User: Which surface of the flagellar basal body rod protein FlgB, from Alphaproteobacteria, does this 86-residue minibinder cover?

Target: MSSFSSIVALKALDGLTSRSVVTAENIANAGTANYRPRRVSFEQALATAAGQGARAVAAVEPSIEASNDLQVRLDLEMSTASSTQLRYAALIEVLNRQAQLRALSIKGSL

Starting binder: MTRFEELVDELLVALIELSAESSAARERLRREGDEASAGKSARLEELEREGAEVLRAFLAGEGEDPEALEDAIAKLRSLREEVKAI

Reply: It covers a mostly helical face, using its first two helices. The target offers nonpolar side chains such as L86, L91 and V94, a polar stretch around S79 and S83, and charged residues including R73 and R97. All structures and outcomes here are predicted, not measured. Each design is compared with its parent, the best design so far.

User: Does E45Y+G63I in the binder reduce binding to the target?

Reply: Yes, predicted binding falls sharply. In helix 2, E45 hydrogen-bonds to target S79, whereas tyrosine rests against S82 and L86. Loop residue G63 makes a backbone hydrogen bond to target R97, while isoleucine finds no lasting contact. Either loss could matter, and the starting design remains the parent.

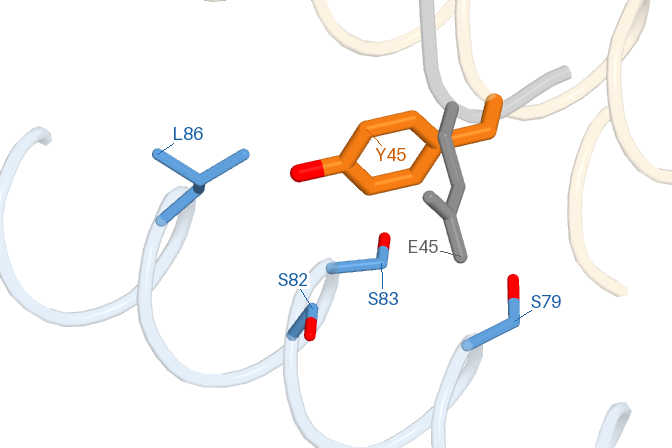
E45Y beside target S79, S82, S83 and L86, with the old side chain gray, the new one orange and target residues blue. In every panel, a dashed line is a polar contact in that particular model; the text counts only contacts that most of the models share.

User: Is the interaction likely to be reinforced by E48V?

Reply: No, it is predicted to be badly undermined. E48 in helix 2 hydrogen-bonds to target S83. Valine's side chain cannot do that and suits helices less well, but the variant has no reliable modelled placement, so this explanation is tentative.

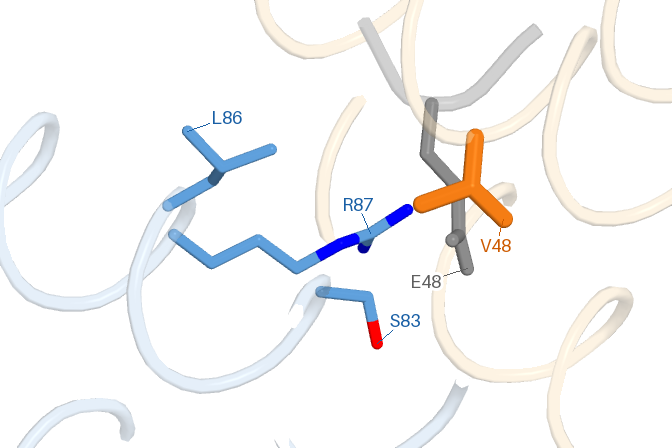
E48V with target S83, L86 and R87.

User: Does R30A improve complementarity at the interface?

Reply: No, predicted binding worsens. R30 in helix 1 forms a salt bridge with target E77, hydrogen-bonds to T80 and lies against L76 and the like-charged R39. Alanine only grazes this area, so the lost contacts probably outweigh any relief from repulsion.

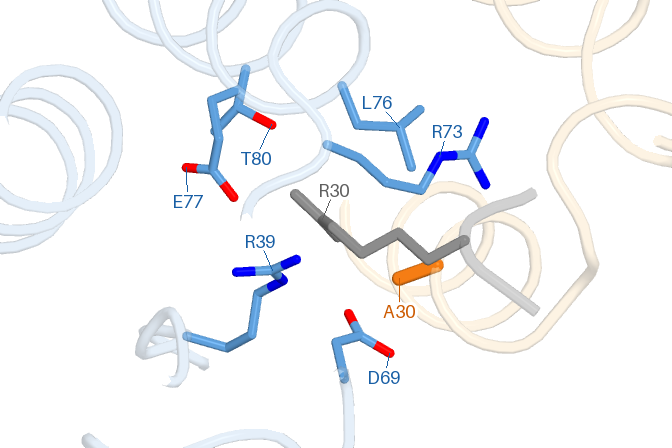
R30A with target R39, L76, E77 and T80.

User: Does E27K reduce binding?

Reply: No, predicted binding holds. Helix 1 loses its salt bridge from E27 to target R39, and lysine finds no stable partner. Binder R26 gains a hydrogen bond to target S83, which may compensate. A tie leaves the parent in place.

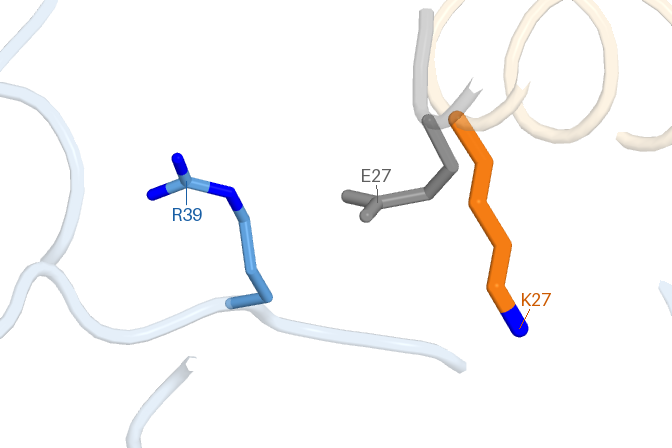
E27K with target R39.

User: Is E48M+L59F likely to reinforce the interaction?

Reply: No, it is expected to weaken it greatly. Methionine gives up the hydrogen bond to target S83. Later in helix 2, F59 keeps leucine's contacts with target E93 and R97 and adds V94. Binder R30 also loses its bond to target T80, and binder F58 leaves target R97. The E48V result casts suspicion on position 48, though the two changes are not separated.

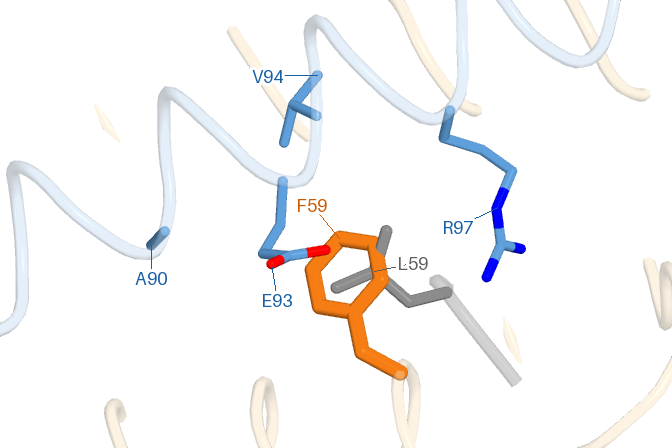
L59F with target A90, E93, V94 and R97.

User: Does F4D+F58L improve the fit?

Reply: No, computed binding is about the same. Aspartate in helix 1 still touches target L101, while L58 in helix 2 loses phenylalanine's contact with target R97. Other contacts shift, and neither ring appears essential.

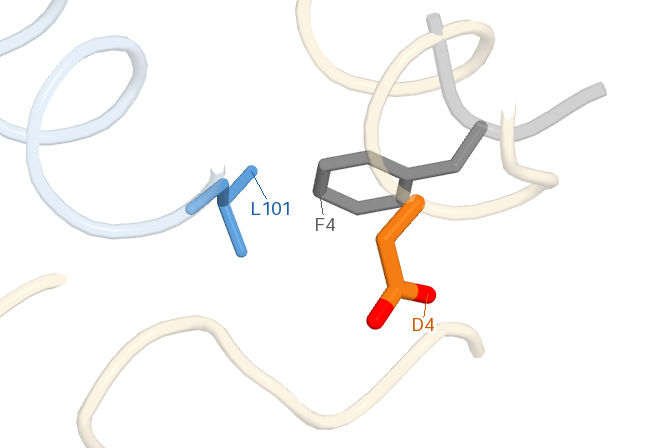
Binder change F4D with target L101.

User: Does E48Q reduce binding?

Reply: Yes, the predicted loss is large. Glutamine is close to glutamate in size but neutral, and it only brushes target S83 and R87, without the S83 hydrogen bond. This suggests that the negative charge matters here, plausibly because target R87 is close.

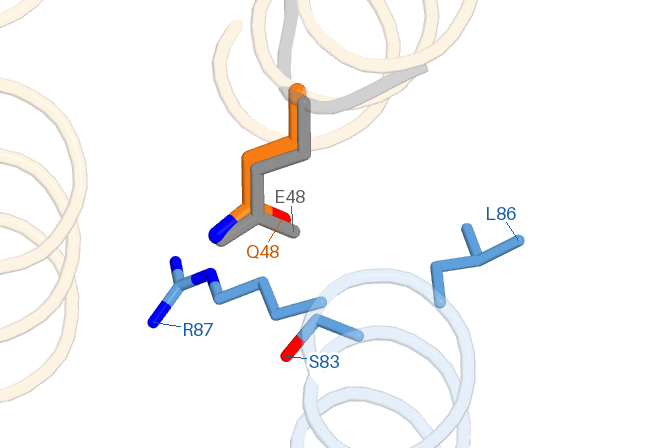
E48Q with target S83, L86 and R87.

User: Is the interaction likely to be reinforced by S23A?

Reply: No, the prediction leaves it much as it is. S23 in helix 1 hydrogen-bonds to target E43, while alanine only skims E43 and R87. That bond seems dispensable.

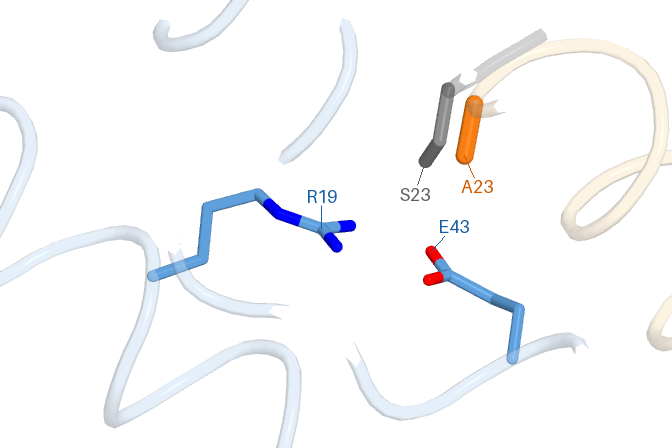
S23A with target R19 and E43.

User: Does S23K improve complementarity?

Reply: No, modelled binding is essentially unchanged. The longer lysine trades the bond to target E43 for a hydrogen bond and packing with target S41, and binder S22 gains a bond to target R87. The position seems to accept quite different sizes.

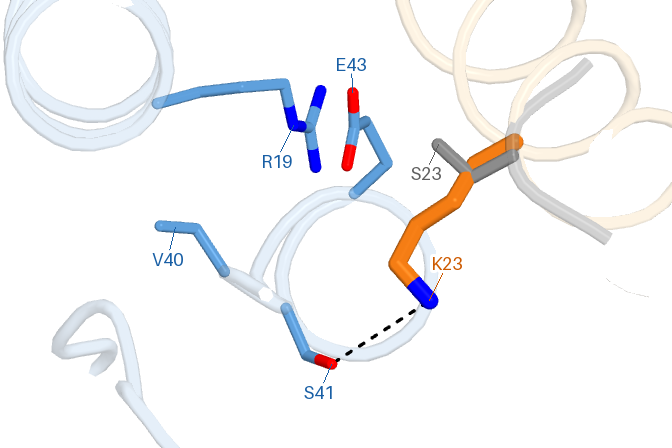
S23K with target R19, V40, S41 and E43.

User: Does S23L+R30W reduce binding?

Reply: Yes, predicted binding drops steeply. L23 lies against target S41 without the E43 bond. W30 covers target R39, L76 and E77, but loses the E77 salt bridge and T80 hydrogen bond. Since position 23 tolerates other changes, tryptophan is the likelier cause, though it is not tested alone.

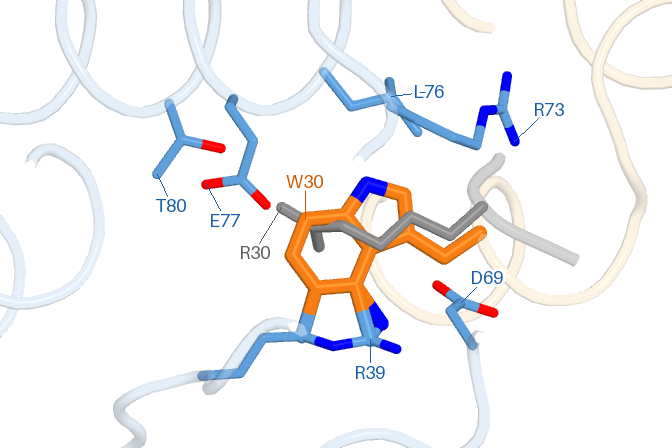
R30W with target R39, L76, E77 and T80.

User: Is E5W+R26H likely to strengthen the interaction?

Reply: No, it is computed to be far weaker. In helix 1, W5 replaces a salt bridge to target R102 with packing against L101 and R102. R26 hydrogen-bonds to target S79 and touches T80, whereas the shorter histidine makes only glancing contacts. Either lost polar interaction could contribute.

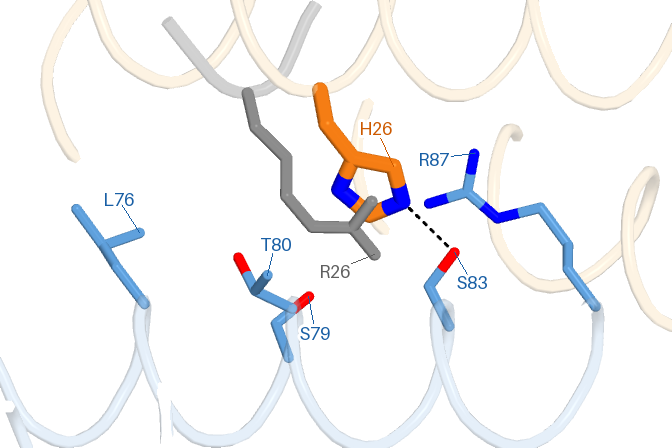
R26H with target S79, T80, S83 and R87.

User: Does S41Q+E48K improve complementarity?

Reply: No, predicted binding is much worse. In the parent, binder S41 in helix 2 hardly reaches target L76 and S79, while E48 bonds to target S83. The variant cannot be placed with confidence, so its contacts are unknown. Lysine near target R87 may be repelled, which would fit the other results at position 48.

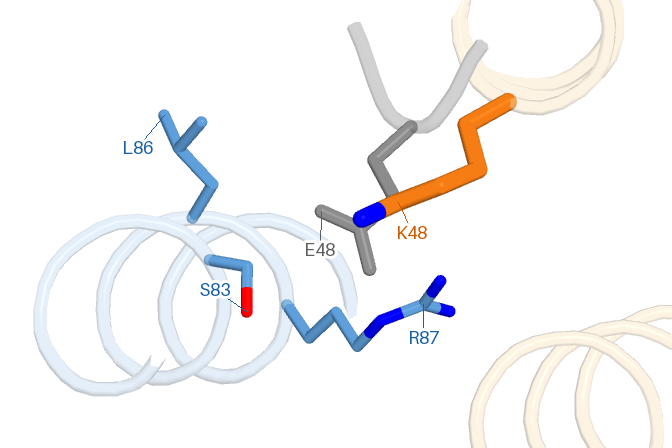
E48K with target S83, L86 and R87.

User: Does S41L reduce binding?

Reply: No, it increases predicted binding, and this design becomes the parent. Leucine settles against target L76 and S79, which serine scarcely reaches, probably filling a gap with nonpolar surface. The gain comes despite losing binder R30's bond to target T80 and binder F58's contact with target R97.

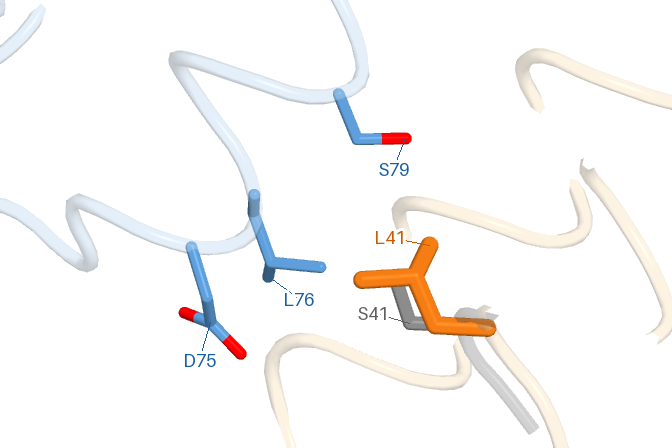
Binder change S41L with target D75, L76 and S79.

User: Is the interaction likely to be reinforced by L59G?

Reply: Yes, it is predicted to be reinforced, so L59G joins S41L in the parent. Leucine lies against target E93, V94 and R97, and glycine gives up most of that contact. However, binder F58 now meets target V94 and R97, and binder E64 forms a salt bridge with that arginine, while hydrogen bonds from binder S19 and G63 disappear. Removing bulk may let the neighbors sit better.

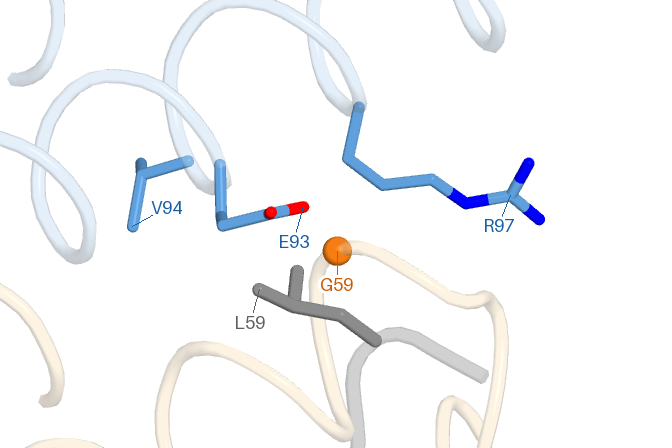
L59G with target E93, V94 and R97.

User: Does E45L+G61S improve the fit?

Reply: No, expected binding stays level. L45 exchanges the hydrogen bond to target S79 for packing against S82 and S83. Loop position 61 goes from grazing target R97 to a backbone hydrogen bond with it, but binder E64 loses its salt bridge. The gains and losses may cancel.

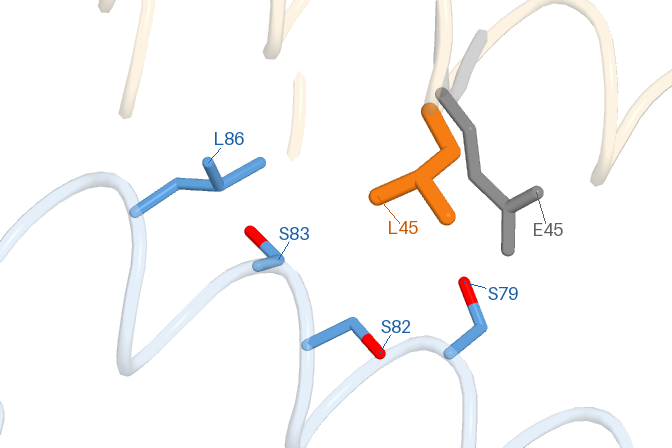
E45L with target S79, S82, S83 and L86.

User: Does G59A reduce binding?

Reply: No, binding holds in the prediction. Alanine's methyl group rests on target E93, which glycine hardly contacts. Both small residues seem to suit the position, and the parent keeps glycine.

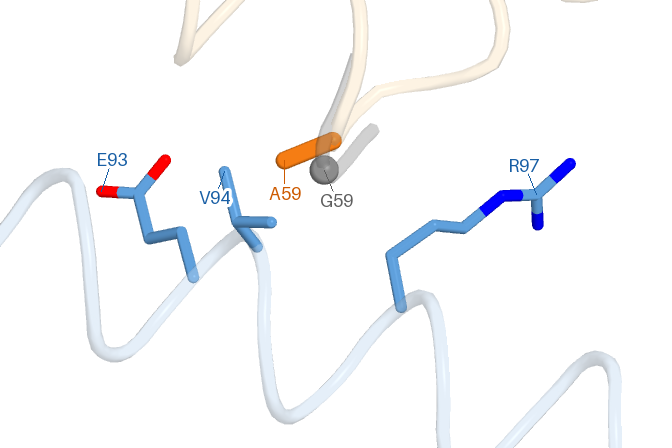
G59A with target E93, V94 and R97.

User: Is E32L likely to reinforce the interaction?

Reply: No, it is predicted to stay about as it is. This loop position keeps its backbone hydrogen bond to target R73 with either residue, which probably explains why the side chain matters little.

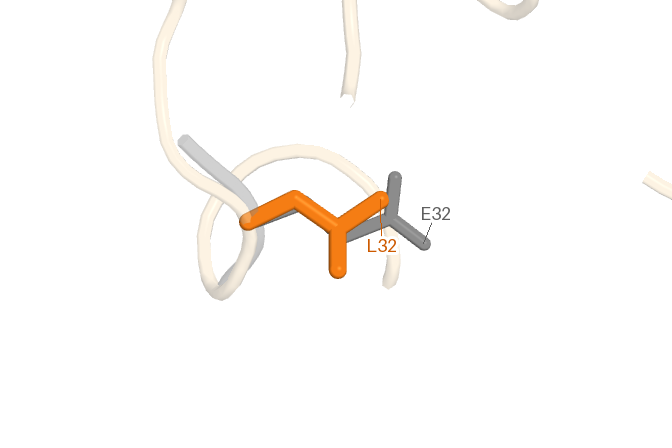
E32L, with no target residue near enough to draw.

User: Does R30A improve complementarity in the current parent?

Reply: No, predicted binding is about unchanged. Alanine again loses the salt bridge to target E77 and most contact with R39 and L76. Unlike in the starting design, R30 here already lacks the bond to target T80, and binder L41 also covers target L76. Either difference might make the arginine easier to spare.

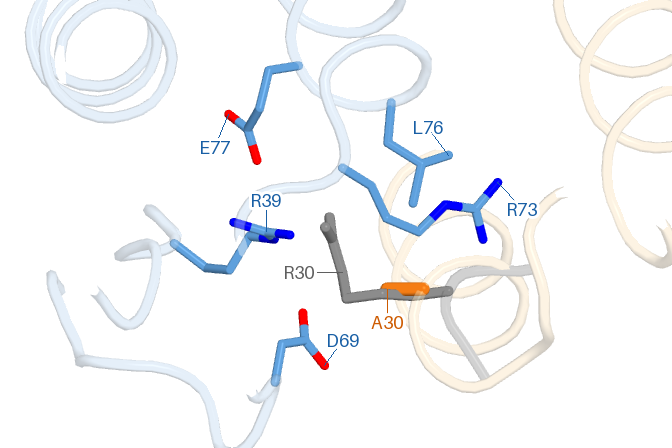
R30A with target R39, R73, L76 and E77.

User: Does L15F+D34P reduce binding?

Reply: No, predicted binding increases, and both changes are kept. In helix 1, F15 extends leucine's contact with target L91 to R87 and A90. P34 rests against target R73, giving up aspartate's salt bridge there but removing a negative charge near target D75. Proline also tends to suit the start of a helix, here helix 2. Either change could supply the gain.

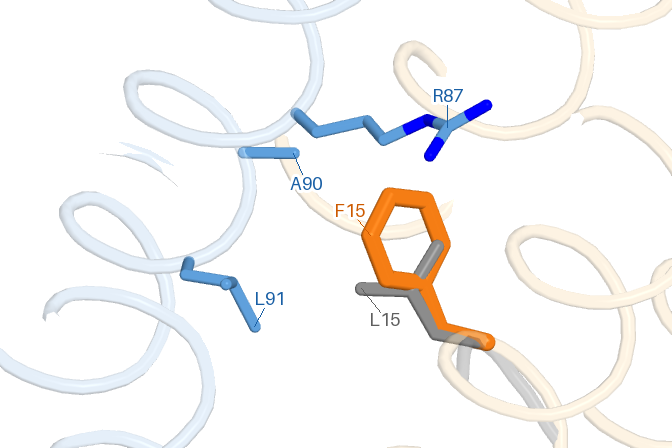
L15F with target R87, A90 and L91.

User: Which design is best overall?

Reply: The one carrying L15F+D34P+S41L+L59G. It is predicted to bind far better than the start, and its interface is modelled with confidence.

Its sequence: MTRFEELVDELLVAFIELSAESSAARERLRREGPEASAGKLARLEELEREGAEVLRAFGAGEGEDPEALEDAIAKLRSLREEVKAI

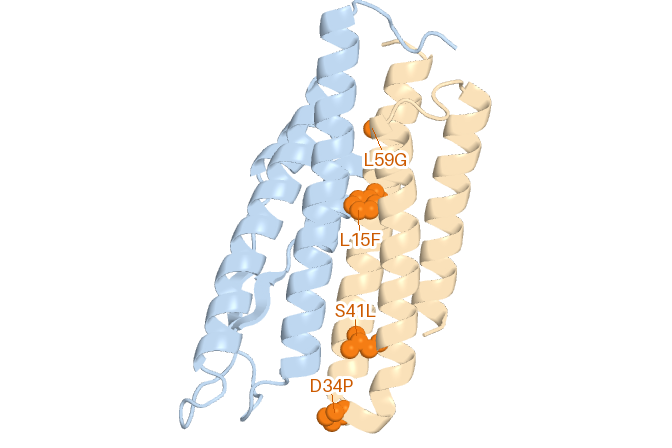
The final complex, with the target pale blue, the binder pale orange and side chains that differ from the start as orange spheres.

User: What does this target want from a binder?

Reply: The predictions most clearly favor glutamate at binder position 48, which in the final design hydrogen-bonds to target S83 and forms a salt bridge with R87. They also favor leucine at 41, against target L76, and a small residue at 59, beside target R97. Phenylalanine at 15 and proline at 34 are supported as a pair.

Arginine at 30 helps in the starting design but is dispensable once L41 and G59 are present. Binder positions 4, 23, 27, 32 and 58 tolerate the replacements in the neutral designs, so a modelled contact is not always a needed one.

The predictions argue against replacing E48, even with glutamine. They also disfavor E45Y+G63I, S23L+R30W and E5W+R26H, all of which give up polar contacts, without showing which member of each pair is responsible.